# Reshaping a nanobody against a molybdenum-binding regulator

The target was a bacterial molybdenum-binding transcriptional regulator.

Target sequence: MSKASSKTAQLKPRFRITLHGEIALGPGKVDLLEAIGRTGSISAAAREIGLSYRRAWGMVDTMNQCFKSPLVARSKGGAGGGGAELTVLGQGVIDRYRTMETKALKTVQAEWKSLSKHLNTK

Starting nanobody, numbered sequentially along its chain: EVQLVESGGGLVQAGGSLRLSCAASGRTDSIYVTGWFRQAPGKERTFVARIFLSSGTIYYADSVKGRFTISRDNAKNTVYLQMNSLKPEDTAIYYCAAFVQRSPTEITYYWGQGTQVTVSS

Folding the sequences together gives this model.
Amino acid sequence: MSKASSKTAQLKPRFRITLHGEIALGPGKVDLLEAIGRTGSISAAAREIGLSYRRAWGMVDTMNQCFKSPLVARSKGGAGGGGAELTVLGQGVIDRYRTMETKALKTVQAEWKSLSKHLNTK
Amino acid sequence: EVQLVESGGGLVQAGGSLRLSCAASGRTDSIYVTGWFRQAPGKERTFVARIFLSSGTIYYADSVKGRFTISRDNAKNTVYLQMNSLKPEDTAIYYCAAFVQRSPTEITYYWGQGTQVTVSS
């Protein structure tokens, strides 16, 4: 999203999947997973999206506990000797979540257009 | 075991273009990510671009976004990096990488030997 869209009305789905009282997946956690995919590092991902390292690790730990297999796993032989990488499941979860957002937006376009006529965009 | 062989490096003037290739062989059916990293003299190897093979999802480092394009020829098990608008700061050894998930908790990287890219001026 660019700065130019700050006065443009947007509908942003914010799906939160809960399990056993935890948020297993939500917009912030998926943003973090994507940043890990870009950087190969939890610390670099945290810096990229403005999180403390401690908070980023807590989010990864929560996701890894909530899913049957880890979304982020240790890597061997990477640059710098080791790091954190998206697993096959981790990327698959991101892809599914983003698809859910797209389908939800498409499904509600008529209602969104009707509602948005009443927004004070000026 | 996965073997990766890069090619296409060389010397180019600032503003120019190069296309790198990386051919994969061996147990290539287990690769779930392929991509490119680079290492400038005296610095650590850093991420450039990658493709997650099942979805086709592509990630770029911010420093190369809009100038570099990663693509893949599945039939040839080859990944490419088209580098346009090259700058002196792009000078590095470029490494092809392949990721294999060995268990739910362990990922192994495979690396090529690297190809030198030098951007003058």

All structures and binding effects described here, however plausible, were computed rather than measured.

## Across the three CDRs

The first candidate combined Y32Q, S55N and T105Y. In CDR1, Y32 had hydrogen-bonded to the backbone of target L86 and rested on T87 and V88. In CDR2, S55 had hydrogen-bonded to target D95, while T105 in CDR3 had grazed target P70, A73 and R74. The candidate was far inferior by the score. It yielded no reliable binding pose, and no single substitution could be blamed.

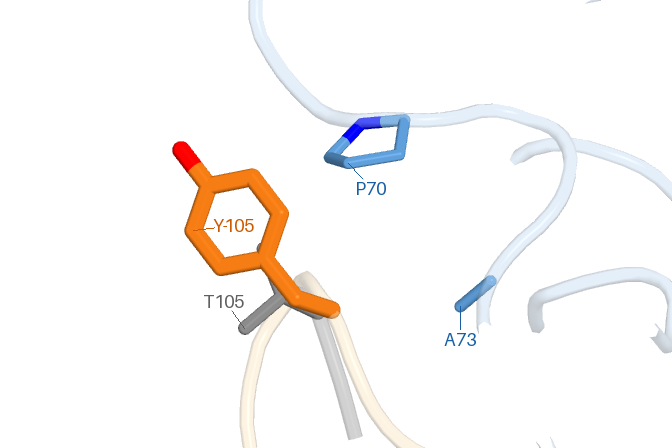
T105Y near target P70 and A73, with the old side chain gray, the new one orange and target residues blue. Here and below, any dashes link polar atoms that lie close in one sampled model; only those that persist from model to model count as bonds in the text.

Next came R50N, T57Y and I107D, also on the starting design. R50 had formed a salt bridge with target E85 and a hydrogen bond to the G37 backbone. T57 had hydrogen-bonded to target D95. I107 had paired its backbone with target R74 and K76 while packing against S75, E85 and T87. The set was predicted to be severely damaging, and no convincing complex emerged. Removing a positive charge and adding a negative one near target E85 may have contributed.

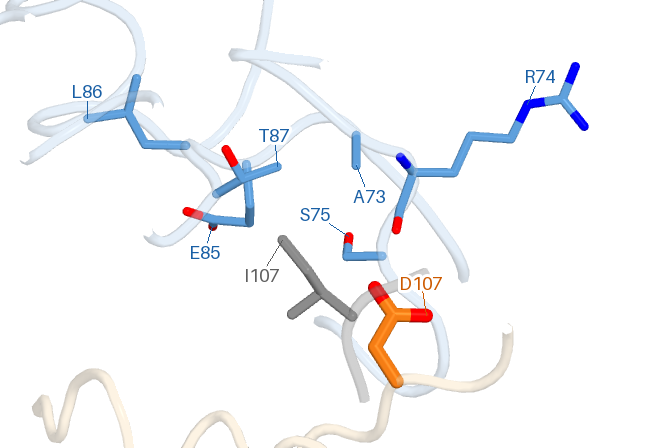
I107D overlaid on the earlier pose, near target S75, E85 and T87.

## CDR2 and the target helices

F52M, S55R and Y59E were tried together. F52 had leaned on target Q91, and S55 had bonded to target D95. Y59 had touched target E34 and Q91, hydrogen-bonding to the latter. This candidate was superior by the score and became the current lead. M52 still touched target Q91, while R55 and E59 formed salt bridges with target D95 and R38, respectively. Complementary charges offered a plausible explanation, although R55 also lay near the target's positively charged R96.

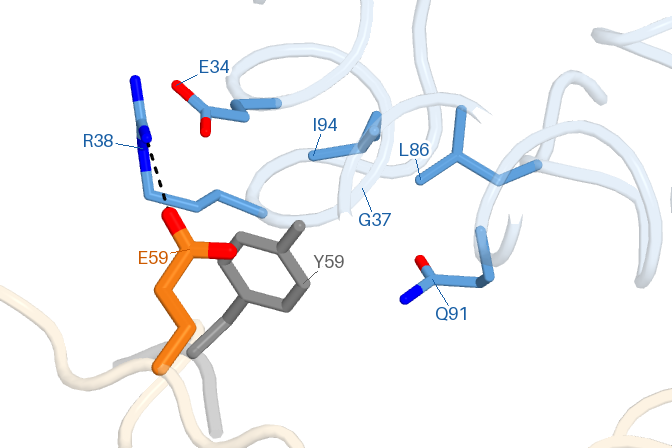
Y59E beside target E34, R38 and Q91.

That lead received R55G, E59Y and F99N, replacing the partners of target D95 and R38 and a CDR3 ring that had rested on target E85. The combination was predicted to be tolerated, with essentially no change, and was not kept. G55 made no lasting contact, and N99 only brushed target E85. Y59 lay against target G37 and R38 and hydrogen-bonded to Q91. These contacts, with new packing between T105 and target P70, may have offset the lost salt bridges.

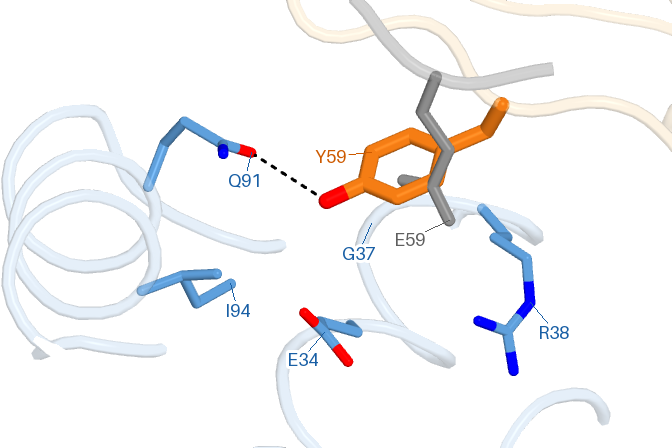
E59Y among target G37, R38 and Q91.

## Around the target strands

Another candidate carried F99V, E106R and Y109H, all in CDR3. F99 had touched target E85, and E106 had formed a salt bridge with target K76. Y109 had covered target S75, G77, G78 and E85, hydrogen-bonding to E85 and pairing backbones with K76. The substitutions were predicted to destabilize the complex greatly, leaving no trustworthy pose. Repulsion between R106 and target K76 was one possible cause.

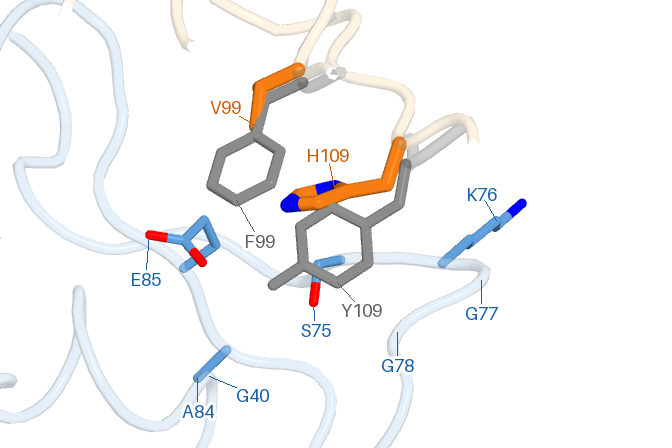
Y109H and F99V superimposed on the earlier pose, near target K76, G77 and E85.

Y109W was then tested alone, enlarging the ring that had lain across target S75, G77, G78 and E85. By the score it was far inferior to the current lead, and the nanobody could not be placed reliably. Tryptophan lacks tyrosine's hydroxyl and needs more room, which may have mattered in this particular sequence, but there were no dependable contacts to confirm that.

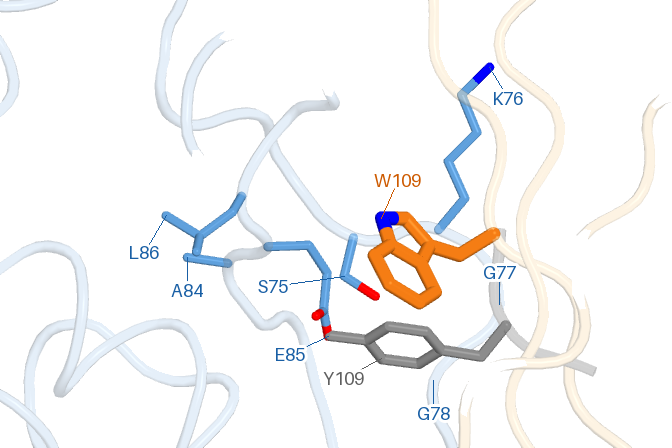
Y109W beside target S75, G77, G78 and E85.

The following candidate joined Y32S, R50W and P104V. Y32 had engaged target L86, T87 and V88, R50 had held target G37 and E85, and P104 had skimmed target P70, A73 and T87. Together they were predicted to be highly damaging. No credible arrangement resulted, perhaps because tryptophan could not replace arginine's salt bridge and serine was too short to reach tyrosine's partners.

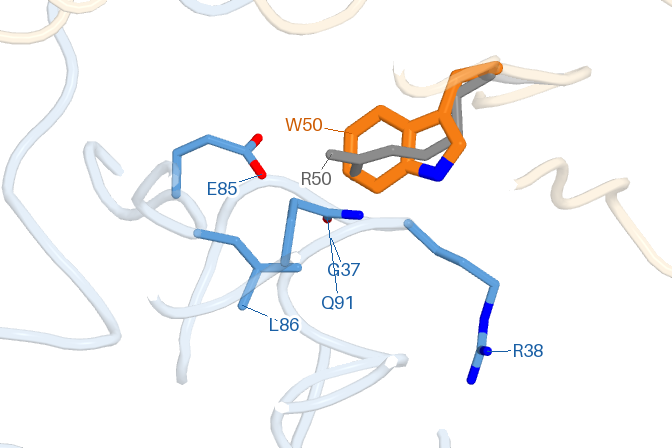
R50W placed on the earlier pose, among target G37, R38 and E85.

T57I, I107N and Y109W came next. T57 had bonded to target D95, while I107 and Y109 had run alongside the target strand containing S75 and K76. This candidate was also far inferior by the score, with its placement uncertain. Y109W alone had already done as much to this lead, so little could be learned about the other two substitutions.

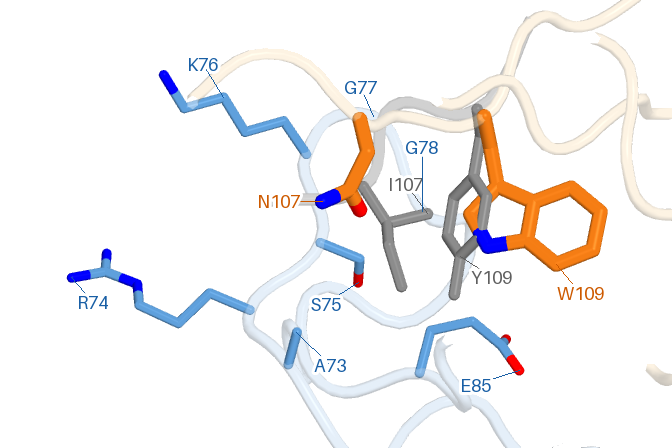
I107N and Y109W overlaid on the earlier pose, along target A73 to G78 and E85.

## Contacts with target R38, E85 and V88

On its own, E59Y replaced the glutamate that had paired with target R38. It was predicted to destabilize the complex strongly. Y59 touched target E34 and Q91 and hydrogen-bonded to Q91, apparently too little to repay the lost salt bridge here. The same substitution had been tolerated alongside R55G and F99N, when the ring lay against target G37 and R38.

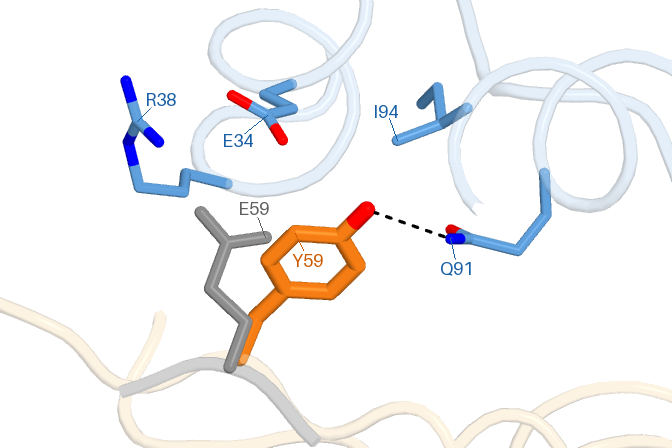
E59Y near target E34, R38 and Q91.

Q101R altered a CDR3 glutamine that had nestled against target T87 and V88 and hydrogen-bonded to the V88 backbone. The substitution was predicted to be very damaging and gave no well-defined complex. A longer, charged side chain probably could not reproduce the amide's close fit.

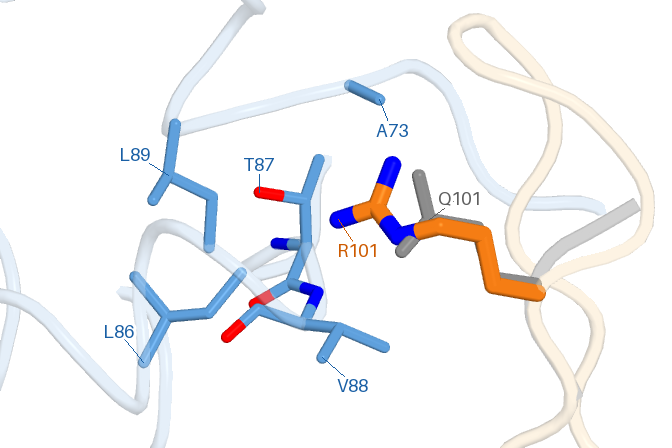
Q101R superimposed on the earlier pose, beside target T87 and V88.

M52F, E59Y and F99N changed residues that had contacted target Q91, R38 and E85, respectively. The trio was predicted to stabilize the complex and was carried forward as the current lead. F52 spread across target G37, L86 and Q91. Y59 settled on target G37 and R38 and bonded to Q91, while N99 hydrogen-bonded to target E85.

Positions 52 and 59 had thus returned to their starting residues. F99N was present both times E59Y carried no net cost, suggesting that a small polar neighbor for target E85 helped the loops seat differently, although it was never tested alone.

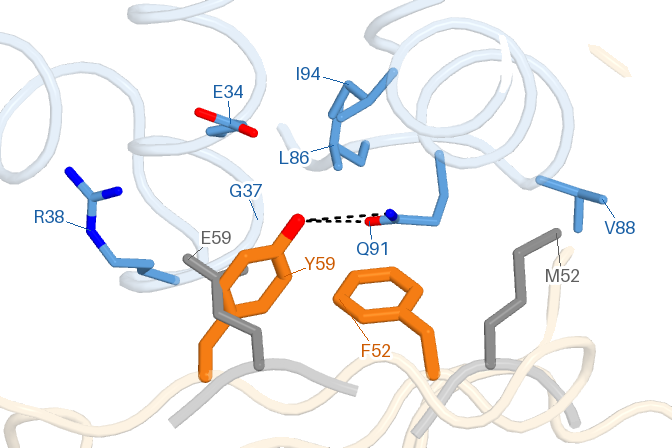
E59Y and M52F among target G37, R38, L86 and Q91.

On this lead, Y32L replaced the tyrosine that had bonded to the target L86 backbone and touched V88. The candidate was far inferior by the score. L32 still touched target V88, but its side chain could not form the hydrogen bond, and Y59 also lost its bond to target Q91. The tyrosine may therefore have helped position the neighboring loop as well.

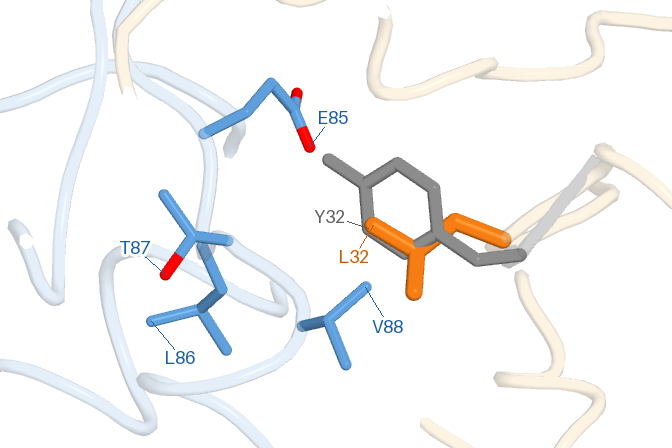
Y32L next to target L86, T87 and V88.

Q101L put a hydrophobic side chain where glutamine had met target T87 and the V88 backbone. Substantial destabilization of the complex was predicted. L101 scarcely reached target V88, and I107 and Y109 lost packing against target T87 and E85, respectively. The glutamine's hydrogen bond likely helped hold CDR3 in place.

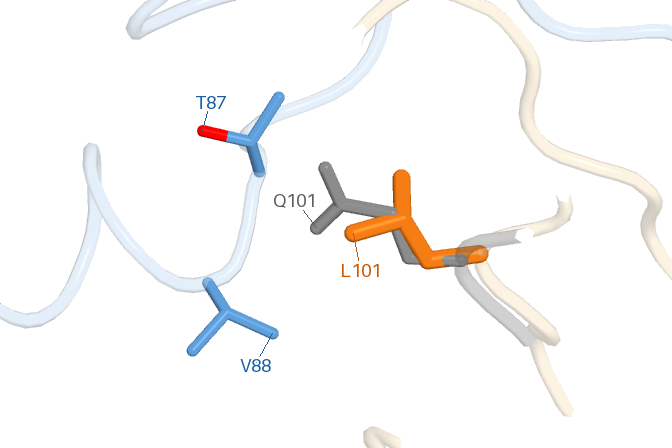
Q101L facing target T87 and V88.

## CDR3 and neighboring CDR1

Y32N, I107L and Y109Q were then combined. Y32 had contacted target L86 and V88, I107 had packed against target S75, E85 and T87, and Y109 had covered target S75, G77, G78 and E85. The result was inferior by the score. N32 lacked the bond to target L86, and L107 lost the backbone pairing with target R74. Q109 kept hydrogen bonds to target K76 and E85 but none of the ring's packing. Any of these losses could have contributed.

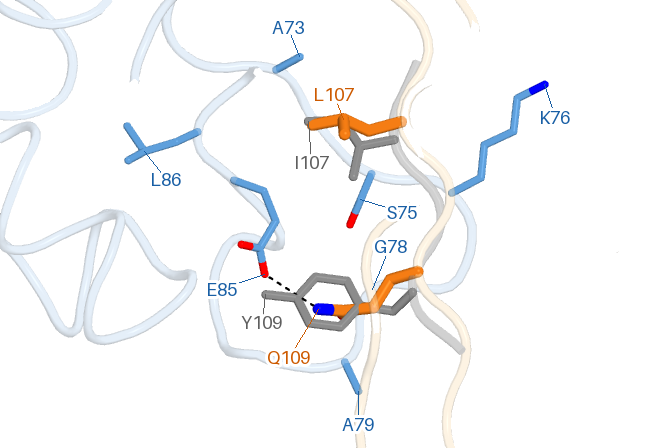
I107L and Y109Q near target A73, S75, K76 and E85.

Y109W was tried on the current lead, where the tyrosine had likewise covered target S75, G77 and G78 and bonded to E85. It was predicted to be advantageous and was retained. W109 packed against target G40, G77, G78 and E85, hydrogen-bonded to S75 and preserved the backbone pairing with K76.

The lead on which this substitution had been damaging differed only at positions 52, 59 and 99. Because residues 99 and 109 both met target E85, the smaller N99 may have left room for the indole that F99 had not.

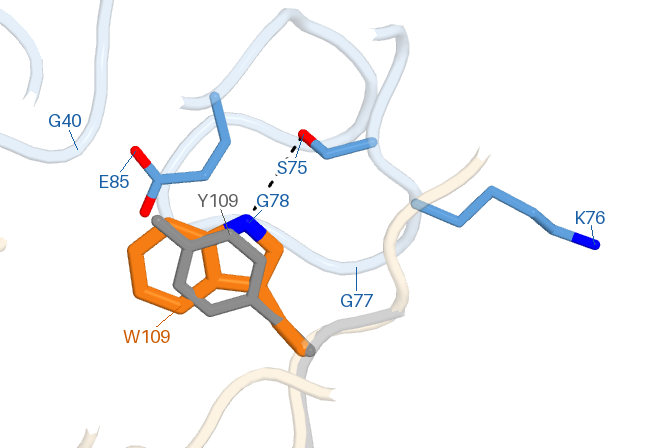
Y109W among target G40, S75, G77, G78 and E85.

That lead was given Y32F, Q101M and T105I. Y32 and Q101 had hydrogen-bonded to the target backbone at L86 and V88, respectively, and T105 had touched target P70. The set was predicted to be damaging and was dropped. F32 and M101 still packed against target T87 and V88, and I105 added a backbone bond with target R74. However, the bonds to target L86 and V88 vanished, as did that between N99 and target E85, suggesting that packing alone was insufficient here.

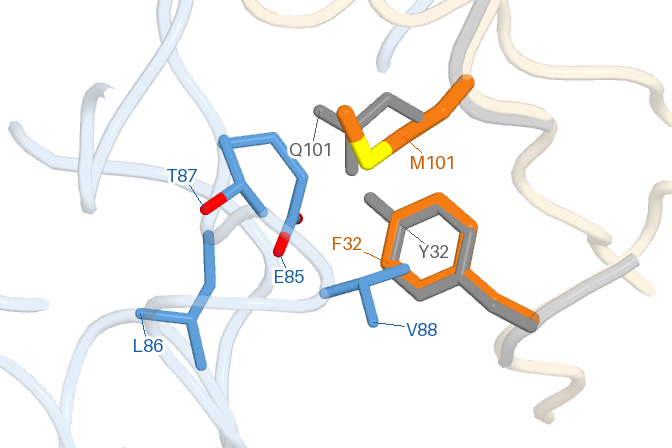
Y32F and Q101M beside target L86, T87 and V88.

## The whole interface

The best design carried S55R, F99N and Y109W and was far superior to the start by the score, with a confidently modelled interface.

Final sequence: EVQLVESGGGLVQAGGSLRLSCAASGRTDSIYVTGWFRQAPGKERTFVARIFLSRGTIYYADSVKGRFTISRDNAKNTVYLQMNSLKPEDTAIYYCAANVQRSPTEITWYWGQGTQVTVSS

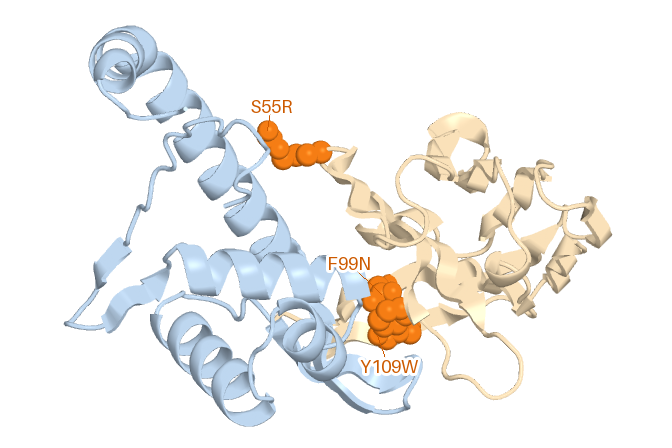
The final complex, with the target pale blue, the nanobody pale orange and side chains differing from the start as orange spheres.

The predictions favored a binder that hydrogen-bonded to the target's exposed backbone. Y32 and Q101 did so at target L86 and V88, and every candidate replacing either was inferior, even with a similarly shaped hydrophobic residue. Hydrophobic I107 and a large aromatic at 109 lined the target strand around K76, with tryptophan preferred only alongside F52, Y59 and N99.

The target's acidic residues were best matched by positive or polar partners: R50 and N99 for target E85, and R55 and T57 for target D95. Aromatic F52 and Y59 covered the target helices around G37 and Q91, although glutamate was preferred at 59 alongside M52, R55 and F99.

The predictions argued against removing the side chains that bonded to the target backbone and, less certainly, against placing like charges beside target E85 or K76. They also warned against assuming that a substitution at binder position 59 or 109 would behave the same once other interface residues had changed.